# Shaping a minibinder against HupE

The target is HupE, a hydrogenase accessory protein from Gammaproteobacteria, and the sequence used here may be one domain of it. The binding site spans strands, loops and helices, with exposed hydrophobic side chains bordered by mostly acidic ones.

Target sequence: MSTGLSQIGVRVVDAKTGNVPLLLTEIRHAVERLLDSGETHVIDLLALPLAPGEDKRIEQALGRGEASARVDALGPSEFQETAFAGVWLVTHFNAAGEIVGRFVEIAPVPEILQAPEADIRDGLRRLADALSGVNDAQ

Starting binder, 70 residues: SEELLERVLSEGVDYLRERGLEVTDSIEEKLREALRPFLERNDPNDEDFARKLRKAYRVFYFIYKYKKGR

Structure prediction before any mutation:
């Protein structure tokens, strides 16, 4: 009976926090895991029940770093380093310019930006073919 | 046409699985929905479109992999 009392009343604080502190806490834990084991993490921002203005406050809290990238693959995708190394704001758009995905990605470099080895090998073959075409042009 | 869409989808799913990515039935259906408008307006044999399509397989995959409940 007495050992069961510690189970009761544990969660009160969580119900009173807004989404911004919860998000930043999740990000901190993900960065700790990245450093500890190399584990990456992705948070779906569009799944959060954001109150008006919380999206702006999230952006302000994360800030902007110096690195960015854009991938145009049947709709643009934008990758913005935040003020925190290893924390990226990732935004995907459809052809009409509407946001269809928005994520915080915790990784040294967002996974989409990293070429898979198989794609690198395929690119090498295409490069070799291009060189053969140049050499045979005569 | 639906035959073209299914061929492109099958090729995209194969591409993803060859790179070690798990493609569930839910992701496959979402990929089909994403690809349809582009295939209605583009020829996958066009070199520029084919290059973009190859990149799009991974982009769309990671969008749908990381979405929660949508």
């Amino acid at each position: 009976m007495s050992t069961g009392l510690s189970q009761i009343g544990v969660r009160v604080v969580d119900a009173k926090t807004g989404n911004v502190p919860l998000l930043l806490t999740e990000i901190r834990h993900a960065v700790e895991r990245l450093l500890d084991s190399g584990e990456t993490h992705v948070i779906d921002l569009l799944a959060l029940p954001l109150a008006p203005g919380e999206d702006k406050r999230i952006e302000q809290a994360l800030g902007r770093g110096e690195a960015s990238a854009r991938v145009d693959a049947l709709g643009p995708s934008e990758f913005q380093e935040t003020a925190f190394a290893g924390v990226w704001l990732v935004t995907h758009f459809n052809a009409a310019g509407e946001i269809v995905g928005r994520f915080v990605e915790i990784a040294p470099v967002p996974e989409i930006l990293q070429a898979p080895e198989a794609d690198i090998r395929d690119g090498l073959r295409r490069l070799a073919d291009a060189l053969s075409g140049v050499n045979d042009a005569q | 046409s639906e035959e073209l869409l299914e061929r492109v989808l099958s090729e995209g799913v194969d591409y993803l699985r060859e790179r070690g990515l798990e493609v569930t039935d839910s992701i496959e259906e979402k990929l089909r929905e994403a690809l349809r408008p582009f295939l209605e307006r583009n020829d996958p044999n066009d070199e520029d479109f084919a290059r973009k399509l190859r990149k799009a397989y991974r982009v769309f995959y990671f969008i749908y992999k990381y979405k929660k409940g949508r």

All structures and binding outcomes described here come from computational prediction, and none is measured.

At the start, the binder's third helix supplies much of the interface. Its F49, A56 and F60 gather around target L74, while F62, I63 and Y66 cover a surface that includes target V42, H92, F103 and I112. The binder's first helix reaches target D119, and its tail meets target D44. Each mutant is built from and compared with the baseline, meaning the best design so far.

## The tail and the third helix

What happens when K changes to Y at position 68?

The mutant ranks worse and is set aside. In the binder's tail, K68 forms a backbone hydrogen bond with target D44, whereas tyrosine finds no lasting partner. The salt bridge from binder R70 to D44 also disappears. Tyrosine has the same backbone groups as lysine, so it may act by changing how the tail lies.

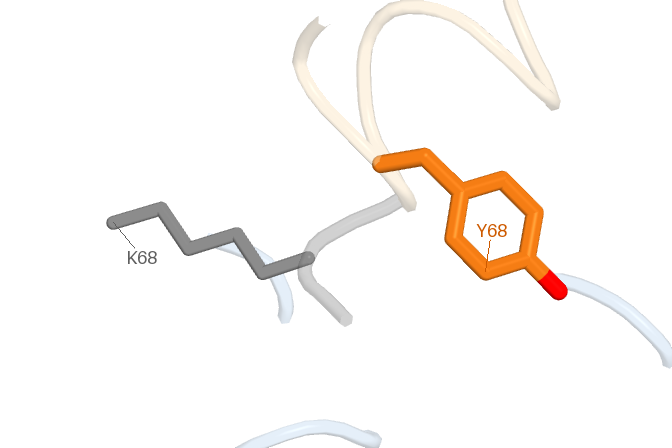
K to Y at position 68, with no target residue near enough to draw; close-ups show the old side chain in gray, the new one in orange and target residues in blue. Here and below, any dashes link polar atoms that lie close in one sampled model; the text counts only contacts that most of the models share.

How does the binder fare with E to V at position 22 and F to A at position 60?

Its rank is about the same, so the baseline stays. Binder position 22 lies in a loop and has no stable contact with the target in either form. In the third helix, F60 rests against target L74, which alanine only grazes. Binder A34 and R41 now engage L74, perhaps making up for the missing ring.

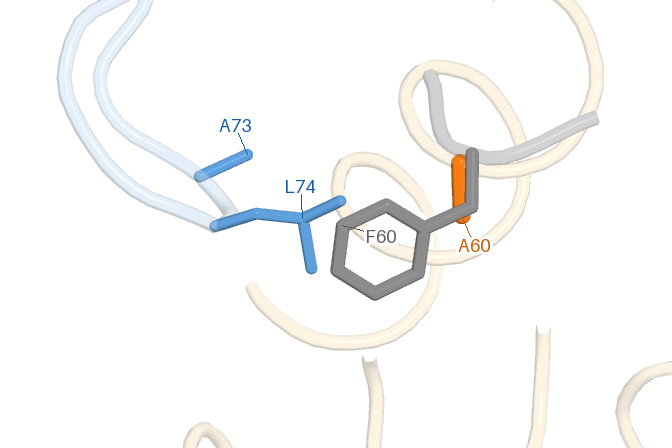
F to A at position 60, with target A73 and L74.

What about F to R at position 62 together with I to L at position 63?

Predicted affinity is essentially unchanged, and neither mutation is kept. Binder F62 lies against target E111 and I112. Arginine preserves the I112 contact and forms salt bridges with target E105 and E111. Leucine at 63 still meets target H92 and adds V100 and F103. The binder also shifts, breaking the contacts of its Y15 and R19 with target D119, so gains and losses may cancel.

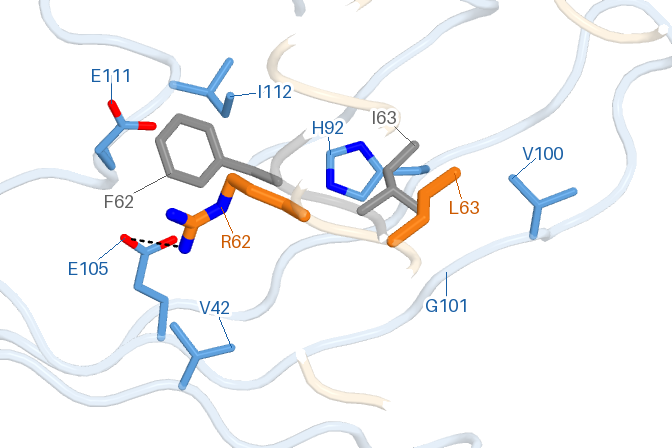
F to R at position 62 and I to L at position 63, with target H92, V100, E105, E111 and I112.

What does F to L at position 62 do by itself?

Predicted affinity decreases, so phenylalanine stays. Leucine touches the same target residues, E111 and I112, but binder R58 loses its hydrogen bond to the I112 backbone and binder F60 leaves target L74. A plausible reading is that leucine offers neither the broad surface of phenylalanine nor the charge pairing of arginine.

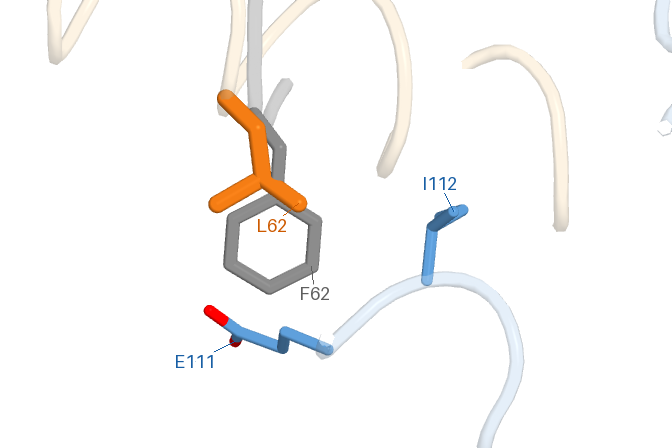
F to L at position 62, with target E111 and I112.

And Y to L at position 66?

This mutant ranks about level with the baseline and is not adopted. Near the end of the third helix, binder Y66 covers target V42 and F103, while leucine retains only V42. The binder moves, with its first helix releasing target D119 and its second reaching target A73, L74 and A95. An aromatic ring appears dispensable here.

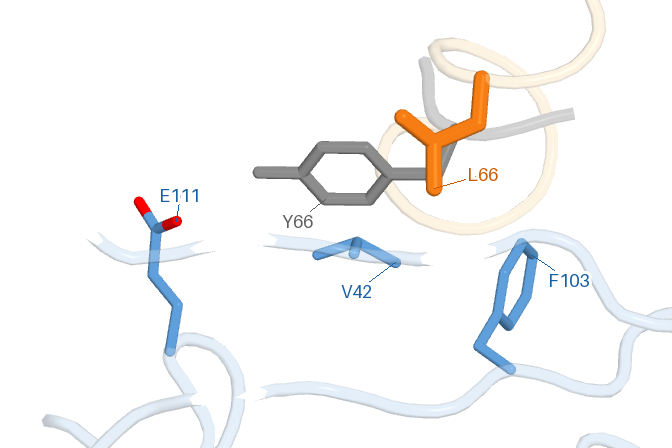
Y to L at position 66, with target V42, F103 and E111.

What follows from Y to W at position 66 plus K to D at position 68?

The ranking hardly moves, and the baseline stands. Tryptophan covers target V42 and F103 as tyrosine does. Aspartate at 68 loses the backbone hydrogen bond to target D44, whose negative charge it shares. The binder again trades target D119 for second-helix contacts, which makes the effect of either mutation hard to separate.

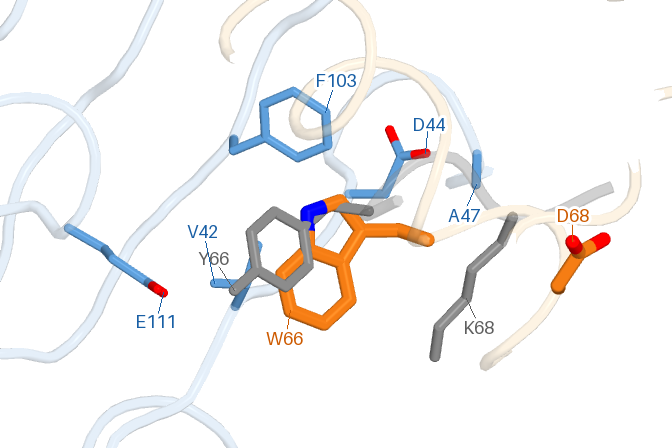
Y to W at position 66 and K to D at position 68, with target V42, D44 and F103.

How does R to N at position 70 compare?

Predicted affinity stays about the same, and arginine is retained. At the tip of the binder's tail, R70 forms a salt bridge with target D44 and leans on target L46. Asparagine does neither. These interactions may be worth little, as is often true at a mobile chain end surrounded by water.

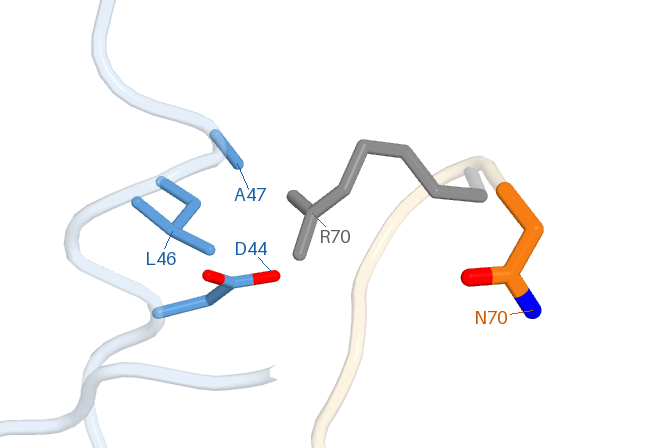
R to N at position 70, with target D44, L46 and A47.

## The third helix and its flanking loops

What comes of K to I at position 55 with R to T at position 58?

The pair ranks much like the baseline and is not carried forward. Lysine and isoleucine at 55 both just brush target V71 and A73. Binder R58 donates hydrogen bonds to the backbone of target E111, I112 and Q114 and lies against P116, whereas the shorter threonine only skims I112. The binder shifts and its second helix gains contacts with target L74 and A95, possibly offsetting that loss.

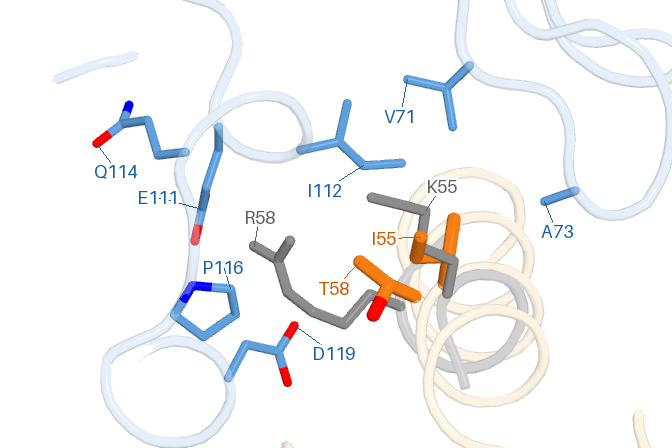
K to I at position 55 and R to T at position 58, with target V71, A73, E111, I112, Q114 and P116.

What is the effect of K to A at position 67?

Predicted affinity increases, and this mutant becomes the baseline. In the binder's tail, K67 hydrogen bonds to the backbone of target V100, while alanine makes only glancing contact with target D44 and F103. The binder's Y15 and R19 leave target D119, and its A34, P37 and R41 meet target L74, A95 and A73, respectively. Similar shifts occur in mutants whose rank is unchanged, so these contacts do not fully explain the gain. Removing the long, charged side chain may let the tail settle more easily.

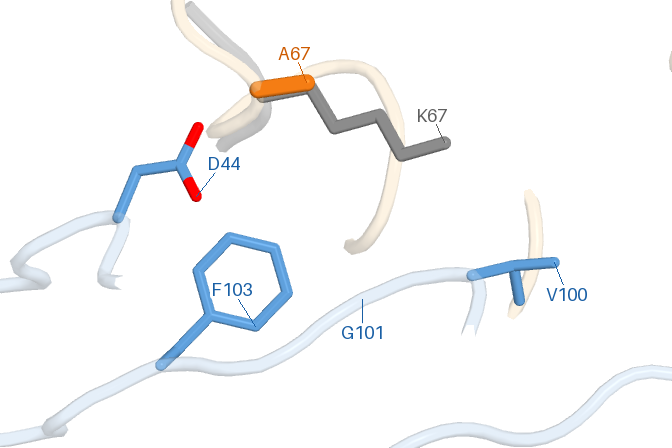
K to A at position 67, with target D44, V100, G101 and F103.

Where do E to P at position 47 and A to M at position 67 leave the design?

They leave its rank about where it is, and neither is kept. Proline removes the salt bridge between binder loop residue E47 and target R126. Methionine, despite its length, only brushes target D44, V100 and F103, adding little to the light contact of alanine. Unless the mutations offset each other, that salt bridge seems optional.

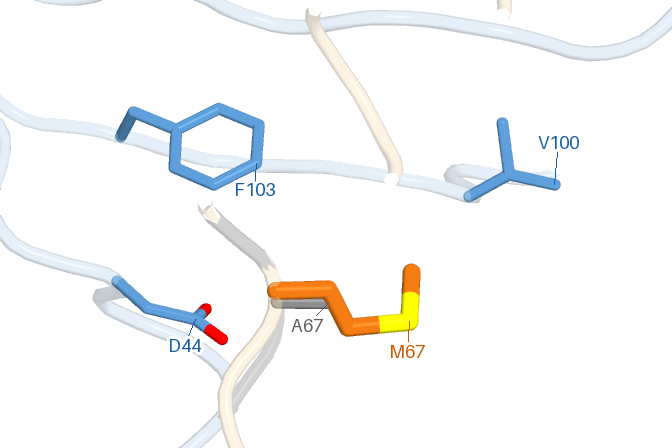
A to M at position 67, with target D44, V100 and F103.

What happens with K to R at position 52?

There is no appreciable change in predicted affinity, so the baseline holds. Neither side chain at this third-helix position engages the target steadily, and the positive charge is conserved. The salt bridge from binder E47 to target R126 is lost again, with no evident cost.

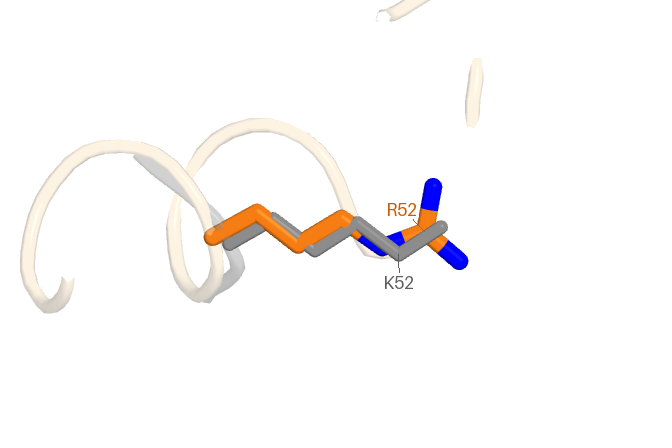
K to R at position 52, with no target residue near enough to draw.

## In and around the face that meets the target's strands

How do V to W at position 59 and A to N at position 67 fare together?

The mutant ranks worse and is dropped. Binder V59 sits against target A73. Tryptophan also reaches target V71, S77, F79 and I112, with a hydrogen bond to S77, while asparagine at 67 has no stable contact. Meanwhile, binder R41 loses its hydrogen bonds to the backbone of target A73 and L74, and binder R54 loses its salt bridge with target D119. The bulky ring may gain local contact at the expense of the wider fit, though asparagine could also be responsible.

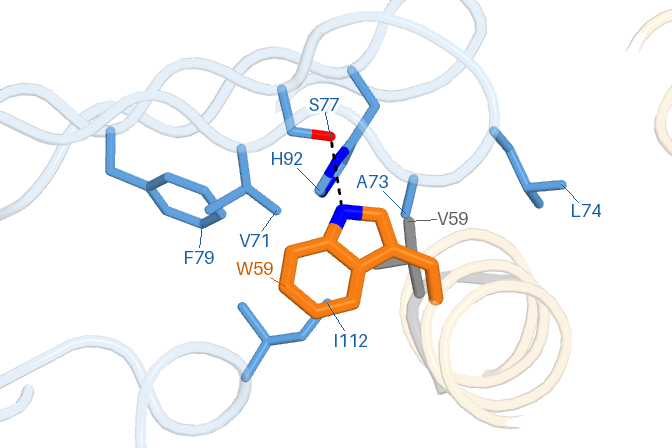
V to W at position 59, with target V71, A73, S77, F79 and I112.

What about R to K at position 51 alongside Y to V at position 66?

Predicted affinity decreases, and both mutations are discarded. Binder R51 sits near the like-charged target R126, while lysine instead lightly touches target D119. Valine at 66 keeps the contacts with target V42 and F103. Neither change looks harmful locally, but binder A34 and A56 part from target L74, and binder F62 from target E111. These losses may outweigh new contacts made by binder V59 and F62, and cannot be assigned to one mutation.

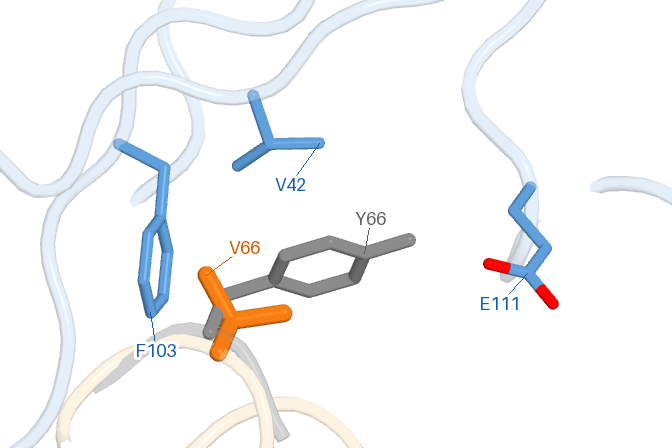
Y to V at position 66, with target V42, F103 and E111.

What results from A to T at position 67 and K to R at position 68?

This pair ranks worse, leaving the baseline in place. Threonine grazes target D44 and F103 much as alanine does. Arginine keeps the charge of binder K68 but loses its backbone hydrogen bond to target D44 and its contact with target A47. Binder R41 also loses its bond to the backbone of target L74. Either mutation could be at fault, but positive charge at 68 seems insufficient to hold the tail in position.

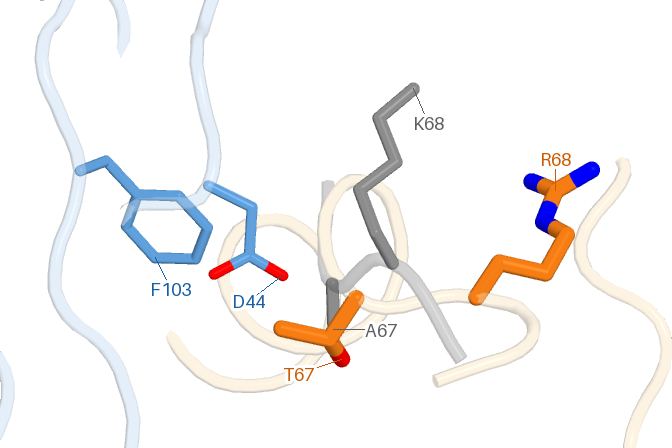
A to T at position 67 and K to R at position 68, with target D44 and F103.

How does the design respond to K to R at position 52 with Y to N at position 66?

It ranks better, and both mutations enter the baseline. Binder position 52 still has no lasting target contact. Asparagine at 66 lies against target V42 and F103 in place of tyrosine, while binder V59 gains target L74 and H92, and binder F62 gains target V42.

Because the mutation at 52 makes no clear difference alone, asparagine is the likelier cause, though the two may cooperate. A compact polar side chain might let the helix sit closer. Size alone is an unlikely explanation, since the mutants carrying leucine or valine here bring no improvement.

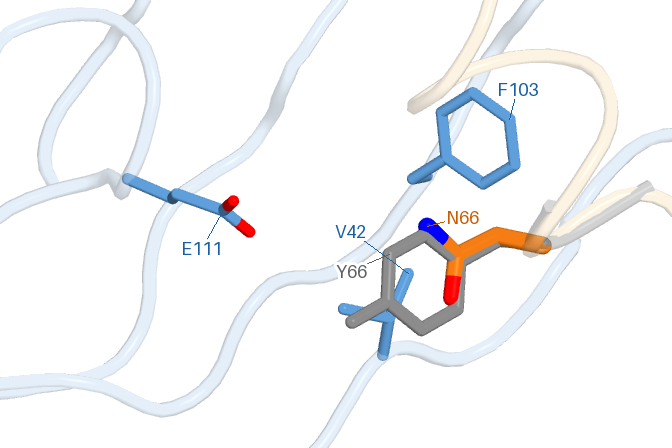
Y to N at position 66, with target V42, F103 and E111.

What do D to S at position 46 and Y to E at position 64 do?

Predicted affinity is about unchanged, and neither is adopted. Binder position 46 is in a loop and position 64 is in the third helix. Neither has a steady target contact before or after, which is consistent with the result.

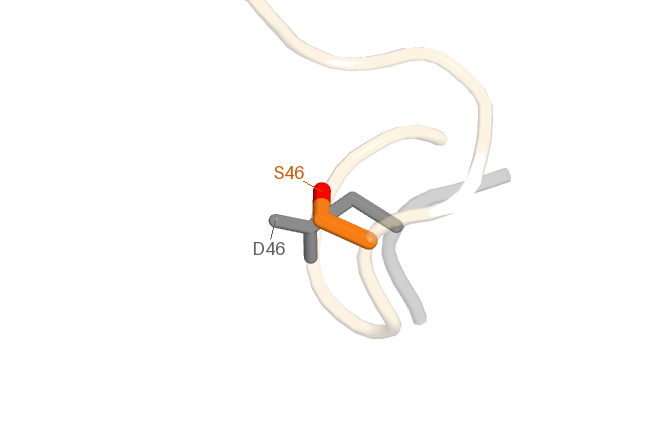
D to S at position 46, with no target residue near enough to draw.

## The whole interface

The best design carries K to R at position 52, Y to N at position 66 and K to A at position 67. It ranks better than the starting binder, and its interface is predicted with confidence.

Final binder: SEELLERVLSEGVDYLRERGLEVTDSIEEKLREALRPFLERNDPNDEDFARRLRKAYRVFYFIYKNAKGR

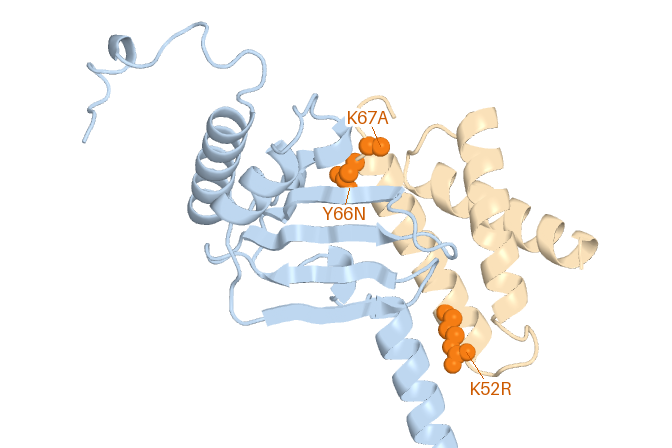
The final complex, with the target in pale blue, the binder in pale orange and the side chains that differ from the start as orange spheres.

The predictions favor a binder with a hydrophobic face on its third helix. Binder A56, V59 and F60, helped by A34, surround target L74, although the ring at 60 appears replaceable. Binder F62 and I63 cover the target's strands and neighboring I112. Phenylalanine is preferred to leucine at 62, while arginine is tolerated there alongside leucine at 63.

Around this face, the favored design uses arginines to meet the target's backbone and acidic groups. Binder R41 bonds to target A73 and L74, R58 to target E111, I112 and Q114, and R54 to target D119 and D122. Some polar contacts seem optional, as mutants lacking binder E47, R58 or R70 hold their rank.

Where the helix runs into the tail, the predictions favor compact, polar asparagine at 66, alanine over lysine at 67, and lysine at 68, where every replacement tried loses the backbone bond to target D44. They disfavor tyrosine at 68 and, less certainly because these come paired with other mutations, tryptophan at 59, valine at 66, asparagine or threonine at 67, and arginine at 68. They also caution against gaining local contacts while loosening the binder's fit around target A73 and L74.